Client: What is the target, and where does the binder sit?

Consultant: It is a four-helix bundle protein from Candidatus Wildermuthbacteria, possibly just one domain of it. The binder, a nanobody, sits on a mostly helical surface mixing charged and hydrophobic side chains.

Client: The target sequence is: MNLNRWKTFTKSQQLLMIGSEIMRANVWQRKDDEKFLGALERGMHLIKLCQLDEKWQNAKAMLAGLQEEFQKFSTKSRVDDTSVLYRAL

The starting nanobody, numbered sequentially along its chain, is: QVQLVESGGGLVQPGGSLRLSCAASGFTLSDYPLAWFRQAPGKEREGVSWLYTLIGTTTYVDSVKDRFTISRHNANNTVYLQMNMLKPEDTAIYYCAAQSPESFSRGAEEFEYWGQGTQVTVSS

In silico complex, binder last:
């Protein structure tokens, strides 16, 4: 997914794509570490694309907070259910 | 164009250490998930270590866990594999690899960019 294509989606579509990676991370959490970390890596990529999209200019703090929570789950400094990331959307 | 160039291989005694380097050109390593693979004679290429570049997490195959460390140095666009407590079964050609972050998977077939490989030989 490149930035130019990403910008063609609405904010709602962009949230659904990020949410899909969060749901995939939730499915694999504590079951398959490769698939879990892969979902967080892909989701982080989409969050970074949102940070470059003007549609999100009024949500910079939310995007930065979501990025921090992804990193906490990836390093296992946070081990609770990743579905909380979905609710933060 | 994208190039990955490995170095640091060689002959080492059991219990010894080596540090492999992989220098990238034509792209910024911090944007790509990275891995080290190895291939022993007569065997299939296997994954050794992975760097989930955006989330910053590292993982290892069980046989090298606590002996090998993958790291990167962004200022020189280089990824490293520090190999300690080397065993004869670590003898292989070691490959550096990179893939697109949008399709991340640990399998060798998911990696688009490869170096030429560097030989590591562990023998008494």
């Amino acid at each position: 997914m490149n930035l130019n294509r990403w910008k063609t989606f609405t904010k709602s579509q962009q949230l659904l794509m990020i949410g899909s990676e969060i749901m995939r991370a939730n499915v694999w959490q504590r079951k398959d570490d490769e698939k879990f970390l892969g979902a967080l890596e892909r989701g982080m990529h989409l969050i970074k694309l949102c940070q470059l999209d003007e549609k999100w200019q009024n949500a910079k703090a939310m995007l930065a907070g979501l990025q921090e929570e992804f990193q906490k789950f990836s390093t296992k400094s946070r081990v609770d259910d990743t579905s909380v990331l979905y609710r933060a959307l | 164009q994208v190039q990955l160039v490995e170095s640091g291989g060689g002959l080492v005694q059991p219990g010894g250490s080596l540090r492999l380097s992989c220098a990238a050109s034509g792209f910024t390593l911090s944007d790509y998930p990275l891995a080290w693979f190895r291939q022993a004679p007569g065997k299939e290429r296997e994954g050794v270590s992975w760097l989930y570049t955006l989330i910053g997490t590292t993982t290892y195959v069980d046989s090298v866990k606590d002996r090998f460390t993958i790291s990167r140095h962004n200022a020189n666009n280089t990824v490293y594999l520090q190999m300690n407590m080397l065993k004869p079964e670590d003898t292989a050609i070691y490959y550096c690899a990179a893939q697109s972050p949008e399709s991340f998977s640990r399998g060798a077939e998911e990696f688009e960019y490869w170096g030429q490989g560097t030989q590591v030989t562990v023998s008494s």

Consultant: The site spans the target's Glu34 to Lys48, along with Met1, Glu21, Gln71 and Ser74. Every structure and binding change here is computed, not measured.

Client: Does R106K make the nanobody a weaker binder?

Consultant: Yes, it is predicted to be far weaker. The binder's Arg106, in CDR3, rests against target Glu34 and makes a backbone hydrogen bond with it. Lysine keeps the charge but lacks the flat guanidinium group. No reliable pose emerges, so the cause is uncertain.

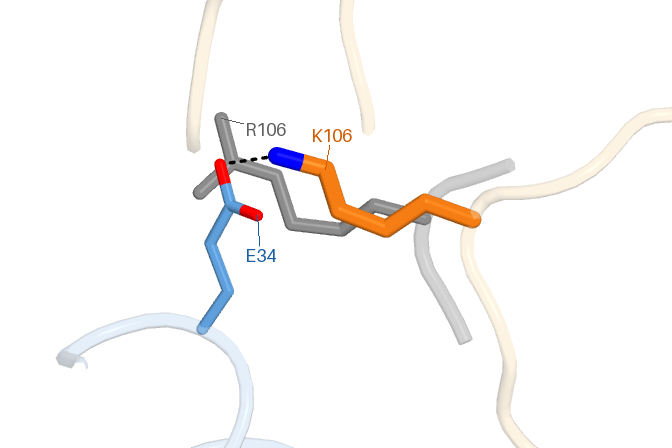
R106K beside target Glu34, with the old side chain gray, the new one orange and target residues blue. These views use one predicted model apiece and draw its polar contacts as dashes; the text goes by what most predictions agree on, which may be fewer bonds.

Client: Does binding get worse or better with E102Y plus S105K?

Consultant: Much worse, most likely. In CDR3, Glu102 touches target Met1 and hydrogen-bonds to its backbone, while Ser105 only grazes target Glu34. The variant has no dependable pose, and neither swap can be singled out.

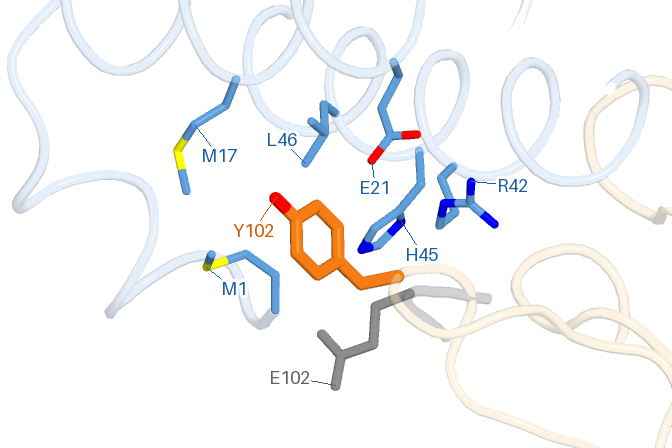
E102Y with target Met1, Arg42, His45 and Leu46.

Client: My colleague thinks I55D with S103W binds more poorly than the working design. True?

Consultant: The prediction agrees, by a wide margin, and gives no settled pose. Ile55 in CDR2 nestles against target Leu37, Leu40, Met44 and Ser74; Ser103 in CDR3 just brushes target Arg42. A charge in that greasy patch could be costly, but so could the bulky tryptophan.

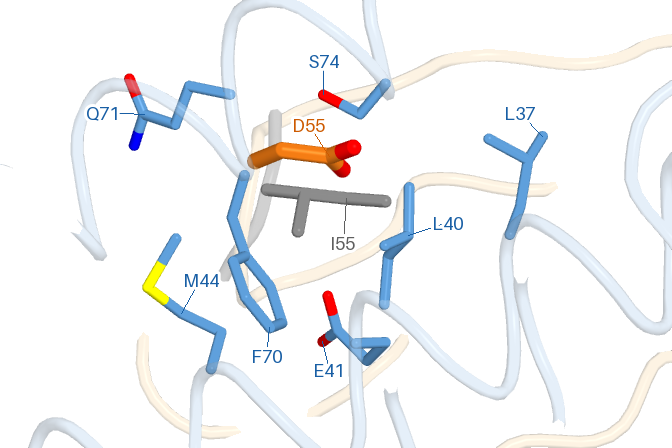
I55D, laid onto the earlier pose, with target Leu37, Leu40, Met44 and Ser74.

Client: Up, down or flat: how does Y52Q affect binding?

Consultant: Sharply down, in the model. Tyr52 in CDR2 lies against target Leu37 and Glu41. Glutamine yields no trustworthy pose, perhaps because it cannot replace the ring's broad surface.

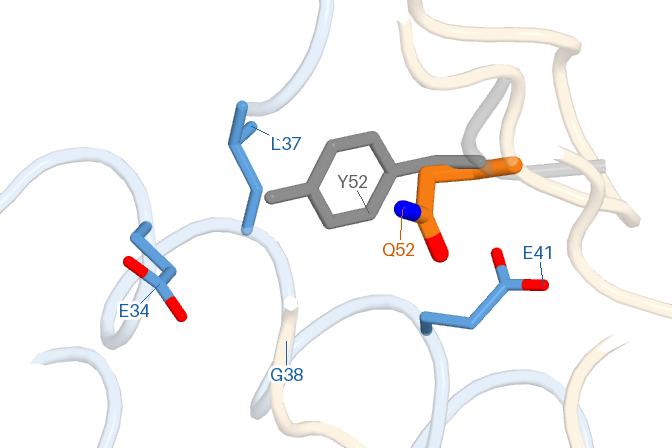
Y52Q, laid onto the earlier pose, with target Leu37 and Glu41.

Client: Is E102T an improvement or a regression?

Consultant: A predicted regression, with an uncertain pose. Short, branched threonine may not reach target Met1 as glutamate does.

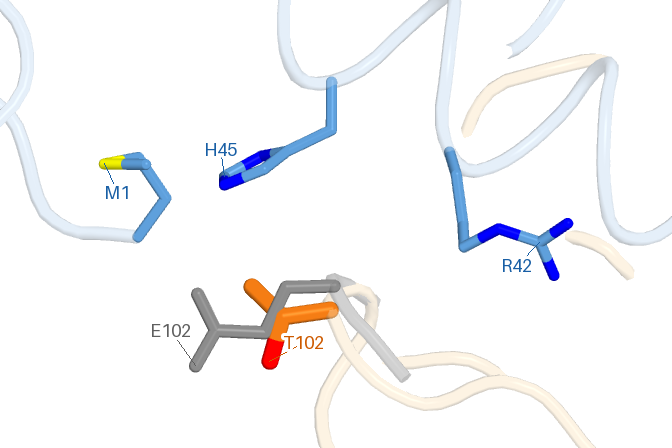
E102T with target Met1, Arg42 and His45.

Client: Is Y52I stronger or weaker than the working design?

Consultant: Far weaker, as modelled, with no clear placement. Isoleucine is hydrophobic, so greasiness alone seems insufficient against target Leu37 and Glu41.

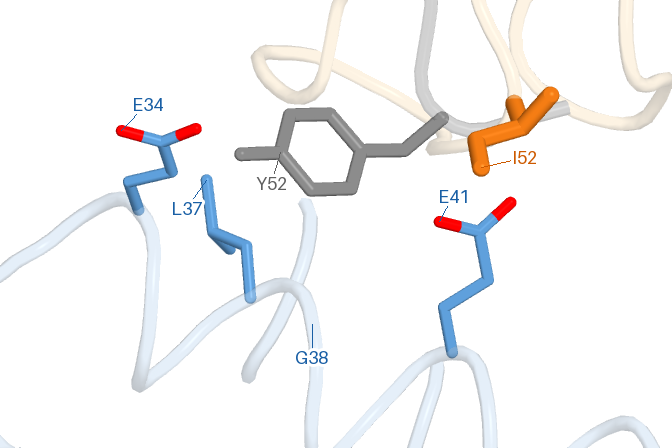
Y52I with target Leu37 and Glu41.

Client: Does Y52H weaken binding?

Consultant: Yes, greatly, by the prediction, and the pose is unresolved. Histidine keeps a ring, but a smaller, more polar one that may not cover the same target surface.

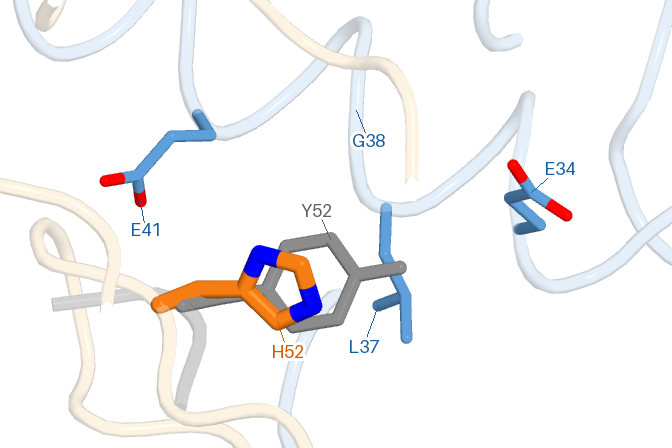
Y52H, laid onto the earlier pose, with target Leu37 and Glu41.

Client: Worse or better with I55V?

Consultant: Better, most likely, and it becomes the working design. Valine gives up target Leu37 but keeps Leu40, Met44 and Ser74, and the backbone hydrogen bonds with Glu41 and Ser74. The binder's Thr57 now leans on target Ser74 and its Phe104 on target Gly38, while Arg106 loses its backbone bond. A small reseating may explain the gain.

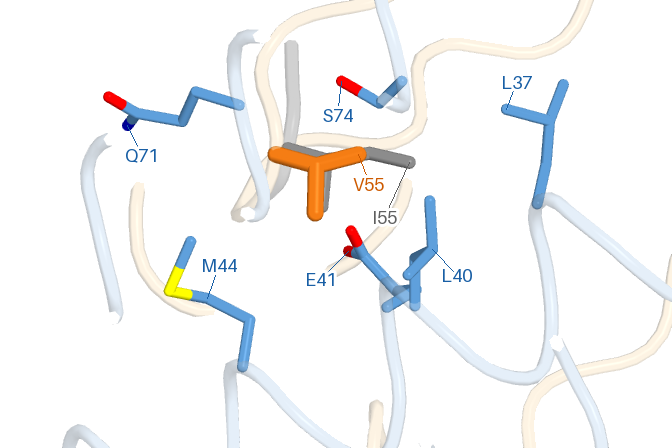
I55V with target Leu37, Leu40, Met44 and Ser74.

Client: Is my colleague right that F104S binds more poorly?

Consultant: No, it is predicted to bind more strongly, and is kept. Phe104 in CDR3 touches target Gly38 and Glu41, with a backbone hydrogen bond to Arg42. Serine loses that bond but touches all three, and the binder's Arg106 regains its backbone bond with target Glu34. A smaller residue may let the loop settle.

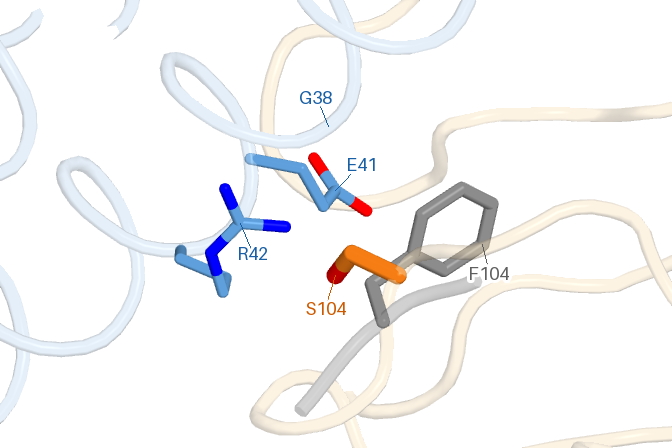
F104S with target Gly38, Glu41 and Arg42.

Client: Up, down or flat for Y52W with S104M?

Consultant: Far down, as computed, with no credible pose. Both swaps add bulk near target Glu41, where tyrosine and serine already fit. Either could cause crowding.

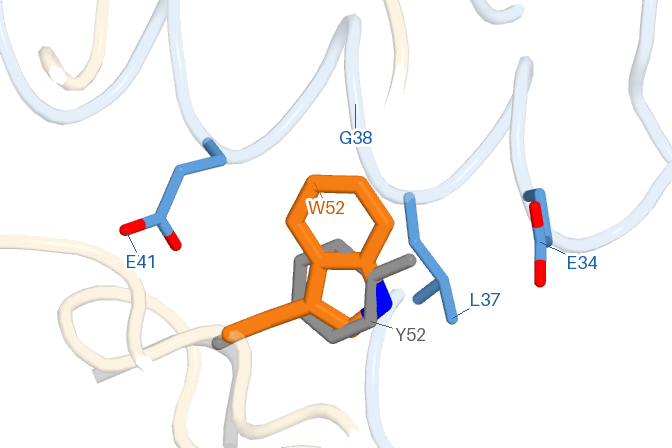
Y52W with target Leu37, Gly38 and Glu41.

Client: Is L54F with E102M an improvement or a regression?

Consultant: A predicted improvement, and both carry forward. Phe54 in CDR2 keeps leucine's contacts with target Glu41, Met44, His45 and Lys48. Met102 loses glutamate's hydrogen bond but still touches target Met1, and extends to Arg42, His45 and Leu46, which plausibly suit a flexible nonpolar chain. The binder's Val55 loses its backbone bond with target Ser74. Neither swap can be credited alone.

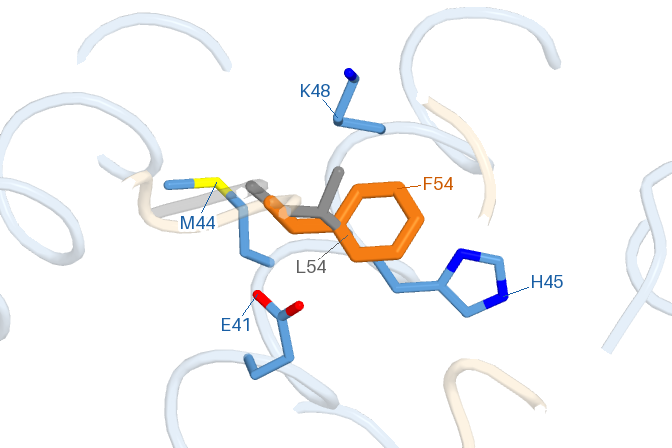
L54F with target Glu41, Met44, His45 and Lys48.

Client: Is V55I stronger or weaker?

Consultant: Stronger in the model, so isoleucine returns to the working design. It recovers target Leu37 and adds a backbone hydrogen bond with Gln71. The binder's Arg106 gains a salt bridge to target Glu34, though its Thr57 loses a hydrogen bond to target Ser74. Valine was favored earlier, so the preference apparently depends on the surrounding residues.

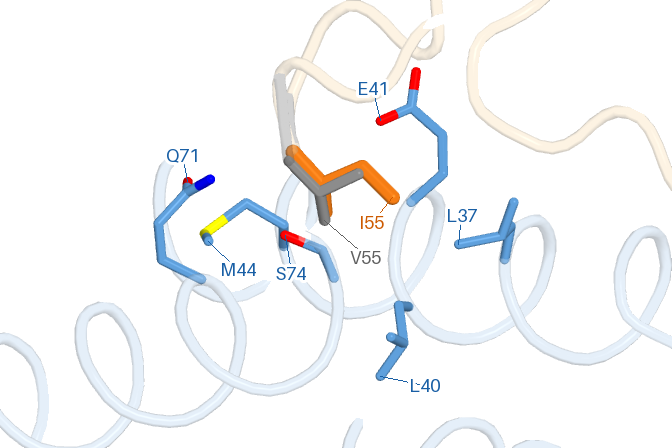
V55I with target Leu37, Leu40, Met44 and Gln71.

Client: Does R106K weaken this working design?

Consultant: No, predicted binding is about unchanged, and arginine stays. Lysine keeps the packing and backbone bond with target Glu34 but moves the salt bridge to Glu41. The binder's Phe54 and Ile55 lose their backbone bonds with that glutamate. The revised interface may absorb a swap the starting one could not.

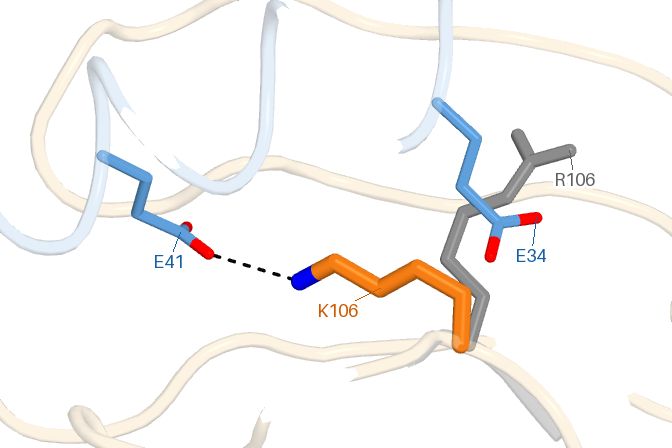
R106K with target Glu34 and Glu41.

Client: Worse or better with Y52R?

Consultant: Much worse, most likely. Arginine could in principle pair with target Glu41, but no convincing pose appears. Charge seems no substitute for tyrosine's packing.

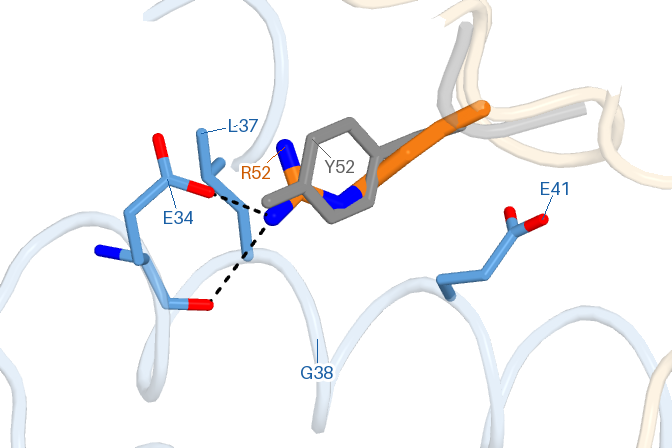
Y52R with target Leu37 and Glu41.

Client: My colleague expects Y52M to bind more poorly. Is that so?

Consultant: Yes, far more poorly by the prediction, without a firm pose. Flexible methionine probably cannot mimic a rigid ring against target Leu37 and Glu41.

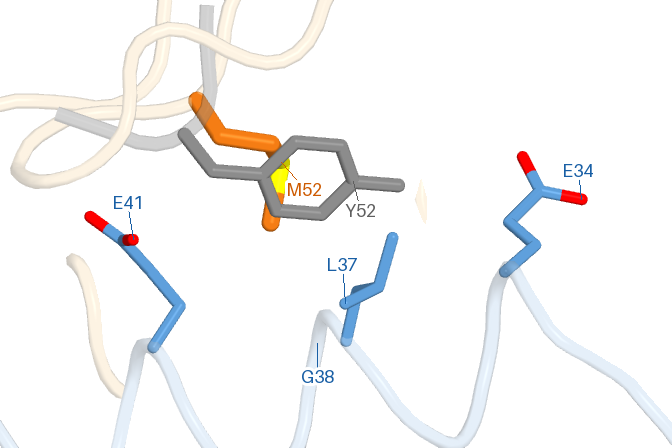
Y52M with target Leu37 and Glu41.

Client: Up, down or flat for S103Y with S104T?

Consultant: Down, as modelled. Ser103 now has a backbone hydrogen bond with target Arg42, whereas tyrosine makes no lasting contact. Ser104 by this point only skims that arginine; threonine hydrogen-bonds to it and to target Gly38, and touches Glu41. However, the binder's Met102 leaves target Arg42, His45 and Leu46, which may outweigh those gains. The swaps' effects cannot be separated.

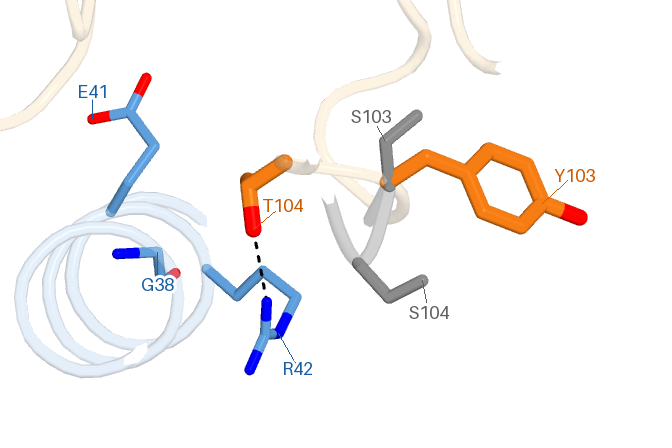
S104T and S103Y, with the old binder laid onto the new pose, beside target Gly38, Glu41 and Arg42.

Client: Is P33F an improvement or a regression?

Consultant: A predicted regression. Pro33 in CDR1 rests on target Glu41, while phenylalanine finds no stable contact. The binder's Thr53 gains a hydrogen bond to target Glu41 and its Arg106 a salt bridge to target Asp33. But its Pro101 leaves target His45, and its Met102 leaves target Arg42 and Leu46, suggesting the bulk displaces CDR3.

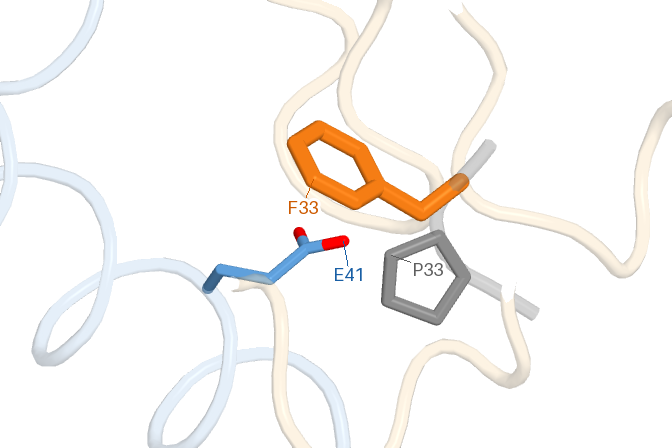
P33F with target Glu41.

Client: Is P33L stronger or weaker?

Consultant: Weaker, as computed. Leucine hardly reaches target Glu41, though the binder's Thr53 and Pro101 gain contacts there. Pro101 again leaves target His45, and the binder's Met102 loses target Met1 and Leu46. Compact proline may help keep CDR3 seated.

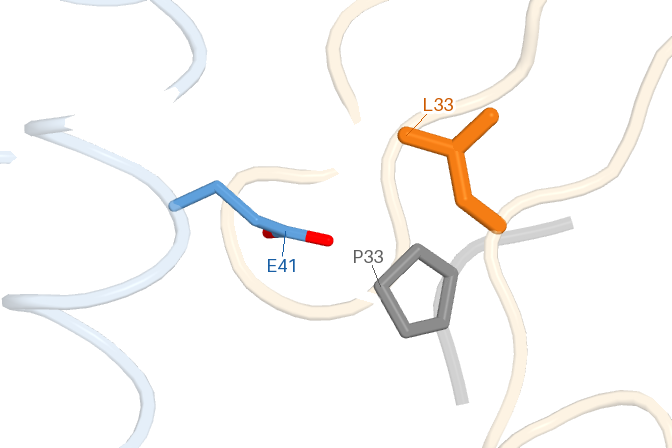
P33L with target Glu41.

Client: Which design is best overall?

Consultant: The one carrying L54F, E102M and F104S, with Ile55 restored. It is predicted to bind far better than the start, with a confidently modelled interface.

Its sequence is: QVQLVESGGGLVQPGGSLRLSCAASGFTLSDYPLAWFRQAPGKEREGVSWLYTFIGTTTYVDSVKDRFTISRHNANNTVYLQMNMLKPEDTAIYYCAAQSPMSSSRGAEEFEYWGQGTQVTVSS

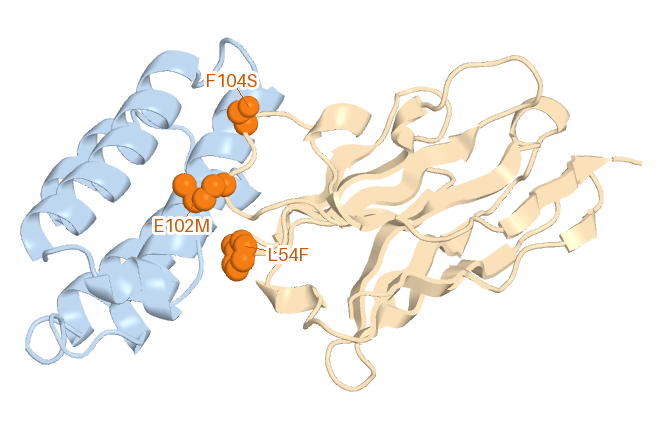
The final complex, target pale blue and binder pale orange, with side chains that differ from the start as orange spheres.

Client: So what does this target want from a binder?

Consultant: The predictions favor surrounding target Glu41 with the binder's Pro33 and Tyr52 and with backbone hydrogen bonds from positions 53 to 55. They favor a branched hydrophobic residue at binder position 55, against target Leu37, Leu40 and Met44, with Thr57 alongside and phenylalanine or leucine at 54.

In CDR3, the favored design has Pro101 on target His45, a long nonpolar chain at 102 reaching target Met1 and Leu46, small serines at 103 and 104, and a positive residue at 106 by target Glu34, arginine being the safer choice.

The predictions argue against replacing Tyr52, enlarging Pro33 or putting threonine at 102. Aspartate at 55 and large rings at 103 are also suspect, though seen only in paired swaps. New polar contacts do not appear to compensate for pulling CDR3 off the target's His45 and Leu46.